Client: How does a binder grip a helical surface where leucines and isoleucines lie among lysines and arginines? My target is the F-type ATPase subunit delta from an Opitutae bacterium.

Target sequence: MLKEAKSSKIAKGLVVLSLNEEGRVEPEKINHILTELKKEPARRALPILRKFLTLIKRQINTYEGSLEKFDSNADSSSNLISDKISHARGKKINLVIQENKPLIAGFRMRIGDDVYEDSIASRIARLKKSLT

Starting 65-residue minibinder: MSKKEIKEKLREFAKEFAEEVFPGNPEKAKLYYSIVLLAAVFLLGPGISEEKAIKILREIKKDIQ

This is the structural model for those sequences.
Amino acid sequence: MLKEAKSSKIAKGLVVLSLNEEGRVEPEKINHILTELKKEPARRALPILRKFLTLIKRQINTYEGSLEKFDSNADSSSNLISDKISHARGKKINLVIQENKPLIAGFRMRIGDDVYEDSIASRIARLKKSLT
Amino acid sequence: MSKKEIKEKLREFAKEFAEEVFPGNPEKAKLYYSIVLLAAVFLLGPGISEEKAIKILREIKKDIQ
Repeated sequence: MLKEAKSSKIAKGLVVLSLNEEGRVEPEKINHILTELKKEPARRALPILRKFLTLIKRQINTYEGSLEKFDSNADSSSNLISDKISHARGKKINLVIQENKPLIAGFRMRIGDDVYEDSIASRIARLKKSLT
Repeated sequence: MSKKEIKEKLREFAKEFAEEVFPGNPEKAKLYYSIVLLAAVFLLGPGISEEKAIKILREIKKDIQ
């Protein structure tokens, strides 16, 4: 419990050290971090490694997102959305485009824990909910 | 098992690990693969075989997913 909180604090610090100036994870920095962590006994290092891998996953999710739309083709609207969210977040957000035909039109975007949706399907769902 | 065979086994494991953590996202999986592979190599040492390193990382994956 107390040792778990200390391991989490150390792991958070190690994640910060693994980032470039844009807040993106760099494997070469992680290699140096793991080399230093290897100097610690396993009983101490393993809890830190466990939390570190979890936090690195979360960090990657903050700048690698997904954009769902009717078809998977990239177009000018996809580029516009990517530019707007990157500007709003103050860093480059890469979006992987995925097909979701039930949206009909518009999009659903996922970045980390945030979901942004403006689609005909969602507009119909909101209208239906407001009538109940 | 040779050093070459051990590294190949760890590479296959790390690829599977990363693809399961980031399903359907090759860019995330590619980046995470490199990190998991480094972690697997980090775990190897006295008293920790490749089989044990893989077992440890599988347990960690449950916490991640």

Consultant: It has to cover greasy side chains while leaving the charged ones access to water or a partner. Every structure and outcome here is computed, with no measured affinity behind it.

Client: The first trial puts Y32M and D63E into the starting binder. How does it fare?

Consultant: The predicted effect is negative. Tyr32, on the binder's second helix, hydrogen-bonds to the backbone of target Leu53 and rests against Ile56 and Lys57. Methionine lacks the hydroxyl and keeps only Lys57, while binder Ile64 also loses Leu53. On the third helix, Glu63 preserves the salt bridge to target Arg50, so I suspect the missing tyrosine.

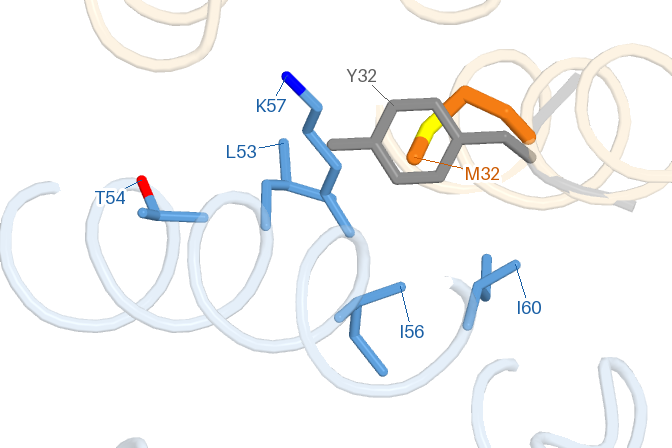
Y32M near target Leu53, Ile56 and Lys57, with the old side chain gray, the new one orange and target residues blue. Only one of the repeated predictions is pictured each time, with dashes for its possible hydrogen bonds; the text follows the consensus of the predictions, so the two can differ.

Client: What about Y32F with F42E?

Consultant: The modelled interface deteriorates sharply, leaving no reliable pose. Phe42, on the second helix, normally lies against target Leu34, Leu37, Lys38 and Leu49. Burying a carboxylate among those leucines is probably costly, although Phe32 also gives up the tyrosine's hydrogen bond.

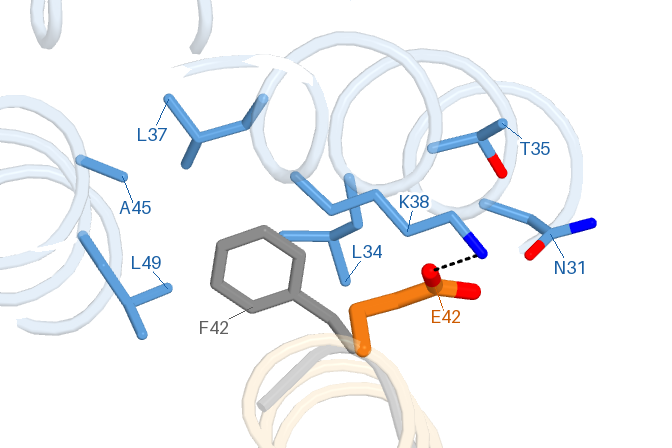
F42E with target Leu34, Leu37, Lys38 and Leu49.

Client: And A39G with L43Q, both on the second helix?

Consultant: Predicted affinity decreases greatly, and the binder cannot be placed with confidence. Ala39 only grazes the target's leucines, while Leu43 sits against target Leu49. Glycine may loosen the helix, and glutamine brings a polar amide to an oily patch.

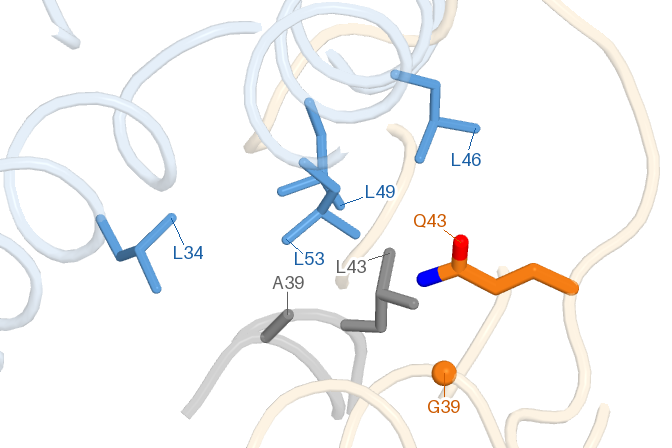
L43Q and A39G laid onto the earlier pose, near target Leu34, Leu46, Leu49 and Leu53.

Client: What do S34Y and V41F do on that helix?

Consultant: They are inferior by the score. Tyr34 settles against target Pro27, which serine only brushes, but Phe41 trades valine's faint touch on target Lys38 for no lasting contact. These contacts do not explain the decline.

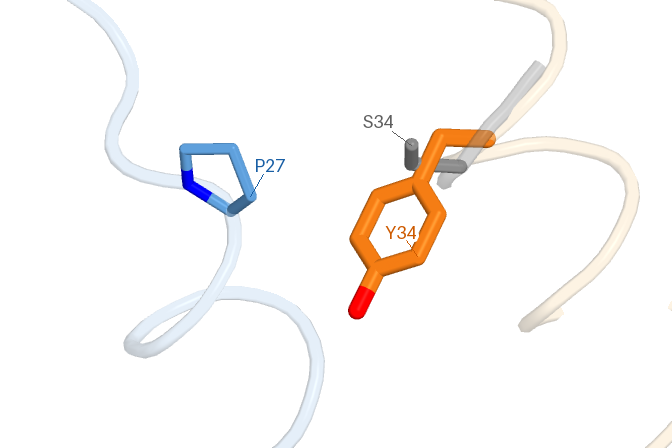
S34Y beside target Pro27.

Client: How about N25D in the loop and I64L on the third helix?

Consultant: The pair is predicted to diminish binding severely, with no trustworthy pose. Asn25 hardly reaches the target, whereas Ile64 nestles against target Leu53, Thr54 and Lys57, and its backbone hydrogen-bonds to that lysine. Leucine's different branching may fit poorly, or the loop's new charge may be responsible.

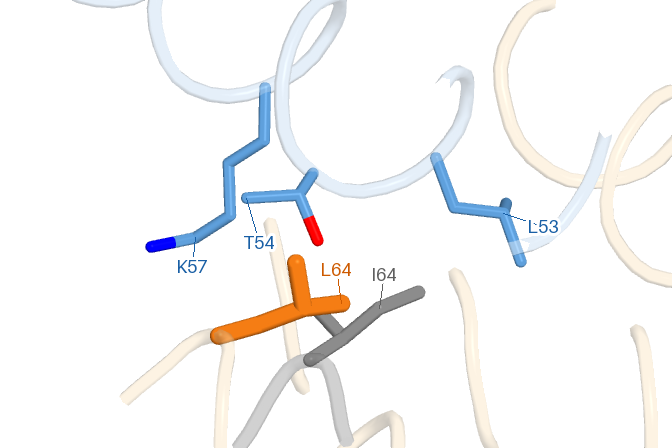
I64L with target Leu53, Thr54 and Lys57.

Client: And I56L with L57V, on the third helix?

Consultant: The predicted effect is strongly negative, and the pose becomes uncertain. Binder Ile56 and Leu57 only skim target Leu46 and Leu53, respectively, so lost contacts explain little. The altered branching might disturb the binder's own core.

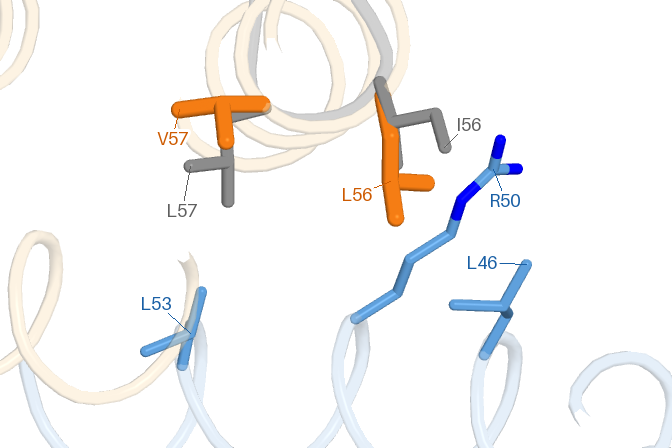
I56L and L57V near target Leu46, Arg50 and Leu53.

Client: What happens with P46L and D63E?

Consultant: The modelled interface improves, making this the best design so far. Pro46, on the second helix, has no stable target contact, but leucine reaches target Lys38 and Ala42. Binder Ala39 now meets target Leu53, and Glu63 keeps the Arg50 salt bridge. The added nonpolar contact is a plausible cause, though neither substitution appears alone. Both carry forward.

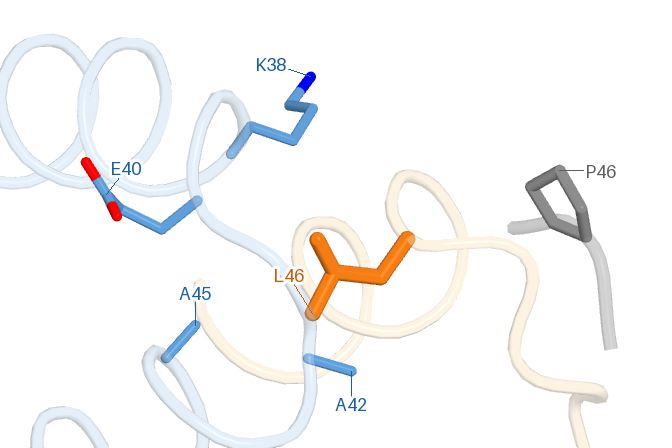
P46L near target Lys38 and Ala42, with the old binder laid onto the new pose.

Client: On that design, what about L31Y and G45K in the second helix?

Consultant: They are far inferior by the score. Leu31 lies against target Pro27 and Ile60. Tyrosine keeps Ile60 and hydrogen-bonds to the backbone of target Val25, but both it and binder Leu38 lose Pro27. Lys45 presses against target Lys38, which glycine scarcely touches. Uncovering the proline or crowding like charges could outweigh the new contacts.

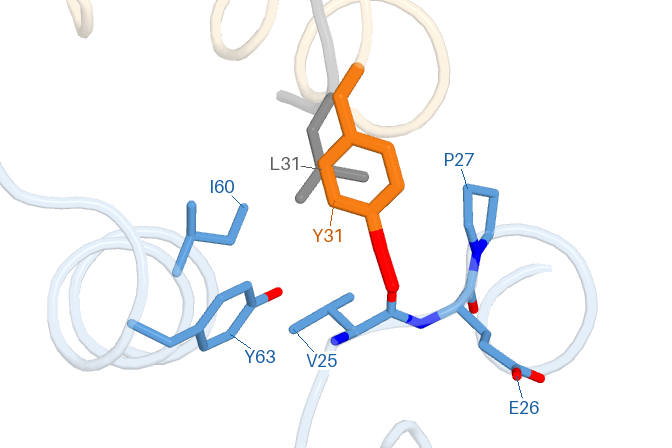
L31Y with target Val25, Pro27 and Ile60.

Client: And Y32H with L43A?

Consultant: Predicted affinity decreases steeply, and no dependable pose emerges. Histidine may be too short to reproduce tyrosine's bond to the target's Leu53 backbone, and alanine probably leaves target Leu49 exposed.

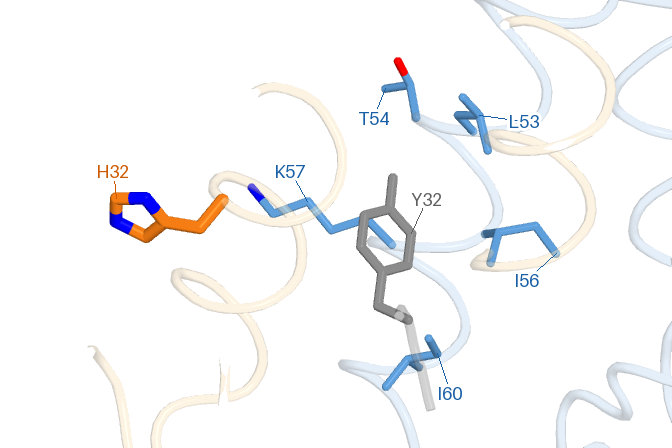
Y32H laid onto the earlier pose, near target Leu53, Ile56 and Lys57.

Client: What about L38M with L43F?

Consultant: The modelled interface deteriorates badly. On the second helix, Met38 keeps leucine's contacts with target Pro27, Ile30 and Asn31, and Phe43 adds target Leu46 to Leu49. Binder Phe42 gains target Ala45, while binder Ile35 loses target Ile56. The contacts offer little explanation for so large a drop, though a subtle mismatch in shape is possible.

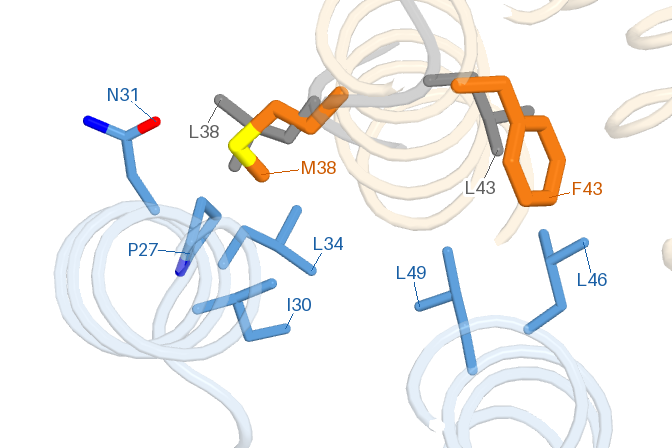
L38M and L43F with target Pro27, Ile30, Asn31, Leu46 and Leu49.

Client: How do G24A and L43G fare?

Consultant: They are predicted to diminish binding greatly, and the binder has no convincing placement. In the best design so far, the backbone of loop residue Gly24 hydrogen-bonds to target Gln98, a geometry alanine might strain. Gly43 has no side chain to offer target Leu49.

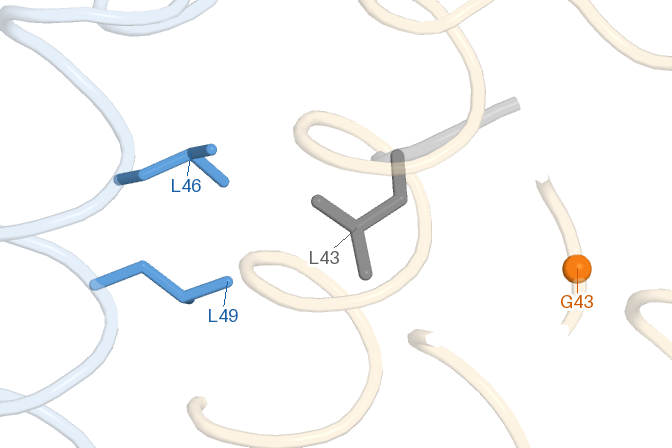
L43G laid onto the earlier pose, near target Leu46 and Leu49.

Client: And F22W with E63Y?

Consultant: The predicted effect is heavily negative. In the binder's loop, Trp22 retains phenylalanine's contacts with target Lys57 and Ile60 and adds Asn61. Tyr63 still touches target Arg50 but cannot form a salt bridge. Losing that charge pair may matter, as may tryptophan's bulk.

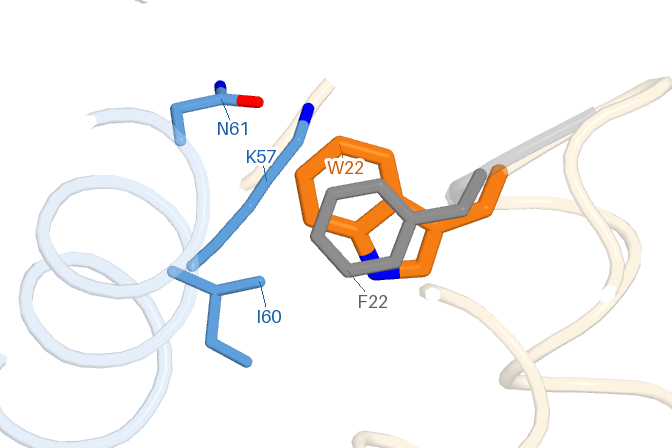
F22W with target Lys57, Ile60 and Asn61.

Client: What about Y32R with E63A?

Consultant: This variant is much inferior by the score and has no credible pose. Arginine replaces the ring beside target Lys57 with a like charge, while alanine removes the acid paired with target Arg50. Either could hurt along this basic stretch.

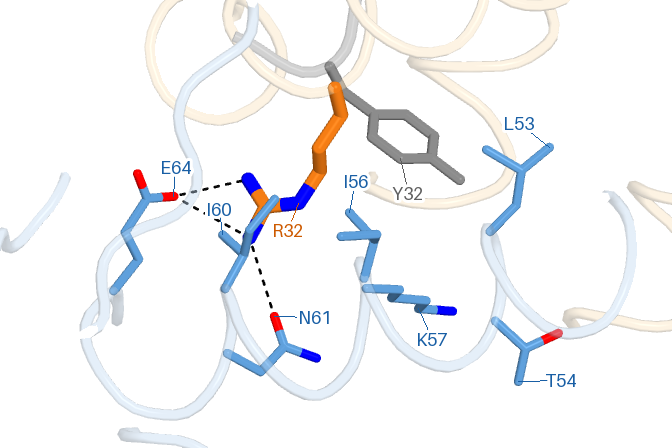
Y32R with target Leu53, Ile56 and Lys57.

Client: And N25I with L43Y?

Consultant: Predicted affinity decreases markedly, with the pose unresolved. Asn25 only skirts target Gly65, Val96 and Gln98, though it might help shape the binder's loop. Tyrosine may be too bulky or polar for leucine's place against target Leu49.

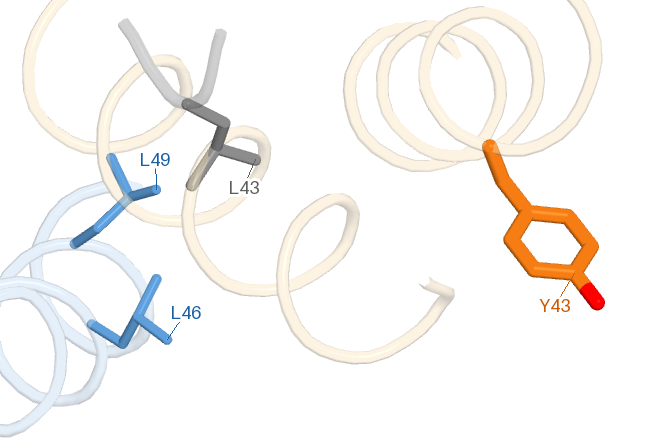
L43Y laid onto the earlier pose, near target Leu46 and Leu49.

Client: How about E27R and S34E, on the second helix?

Consultant: They are predicted to boost binding, and both join the best design so far. Glu27 sits just within reach of target Glu64, a like charge. Arginine forms a salt bridge with it and leans on target Asn94, although it also approaches the positive target Arg24. Glu34 keeps the contact that serine now makes with target Pro27. The charge reversal seems the likelier cause, but it is not isolated.

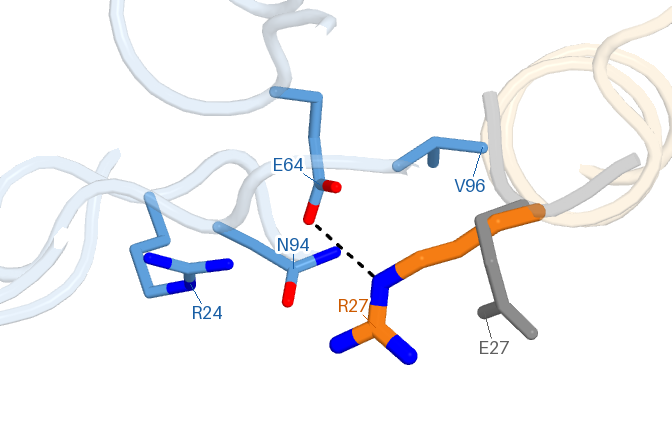
E27R with target Arg24, Glu64 and Asn94.

Client: And K9R with A39M?

Consultant: The predicted effect is about neutral, so neither is kept. Position 9, on the first helix, stays clear of the target with either residue. Met39 touches target Leu49 and Leu53, as alanine already does. Binder Tyr32 gains packing with Leu53, but binder Phe22, Leu38 and Leu43 lose target Ile60, Ile30 and Leu49, respectively. The extra bulk seems only to redistribute contacts.

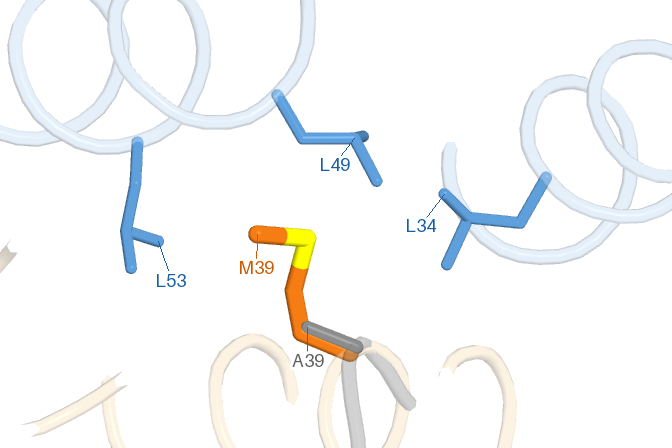
A39M with target Leu34, Leu49 and Leu53.

Client: Which design is best overall?

Consultant: The one carrying E27R, S34E, P46L and D63E. It is far superior to the start by the score, and its interface is predicted with confidence.

Final sequence: MSKKEIKEKLREFAKEFAEEVFPGNPRKAKLYYEIVLLAAVFLLGLGISEEKAIKILREIKKEIQ

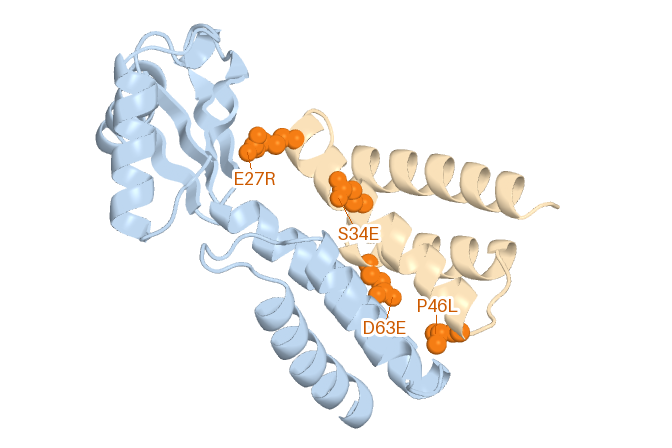
The final complex, with the target pale blue, the binder pale orange and side chains that differ from the start as orange spheres.

Client: So what does this target want from a binder?

Consultant: The predictions favor a nonpolar face on the second helix. Binder Leu31, Ile35 and Leu38 cover the region around target Pro27 and Ile30, while Phe42 and Leu43 meet the leucine patch around target Leu49, and Leu46 extends toward target Ala42. Binder Ile60 and Ile64 close over target Leu53, and Phe22 rests on target Lys57 and Ile60.

Around that face, they favor matched polar groups: binder Tyr32 bonding to the target's Leu53 backbone, Lys28 bonding to target Asn61, Arg27 opposite target Glu64, and acids at 59 and 63 opposite target Arg50.

They argue against replacing Tyr32 or Leu43, putting charge at 42, removing the acid at 63, or assuming that larger or similar side chains will fit. Because substitutions come in pairs, each of these single-position preferences remains an inference.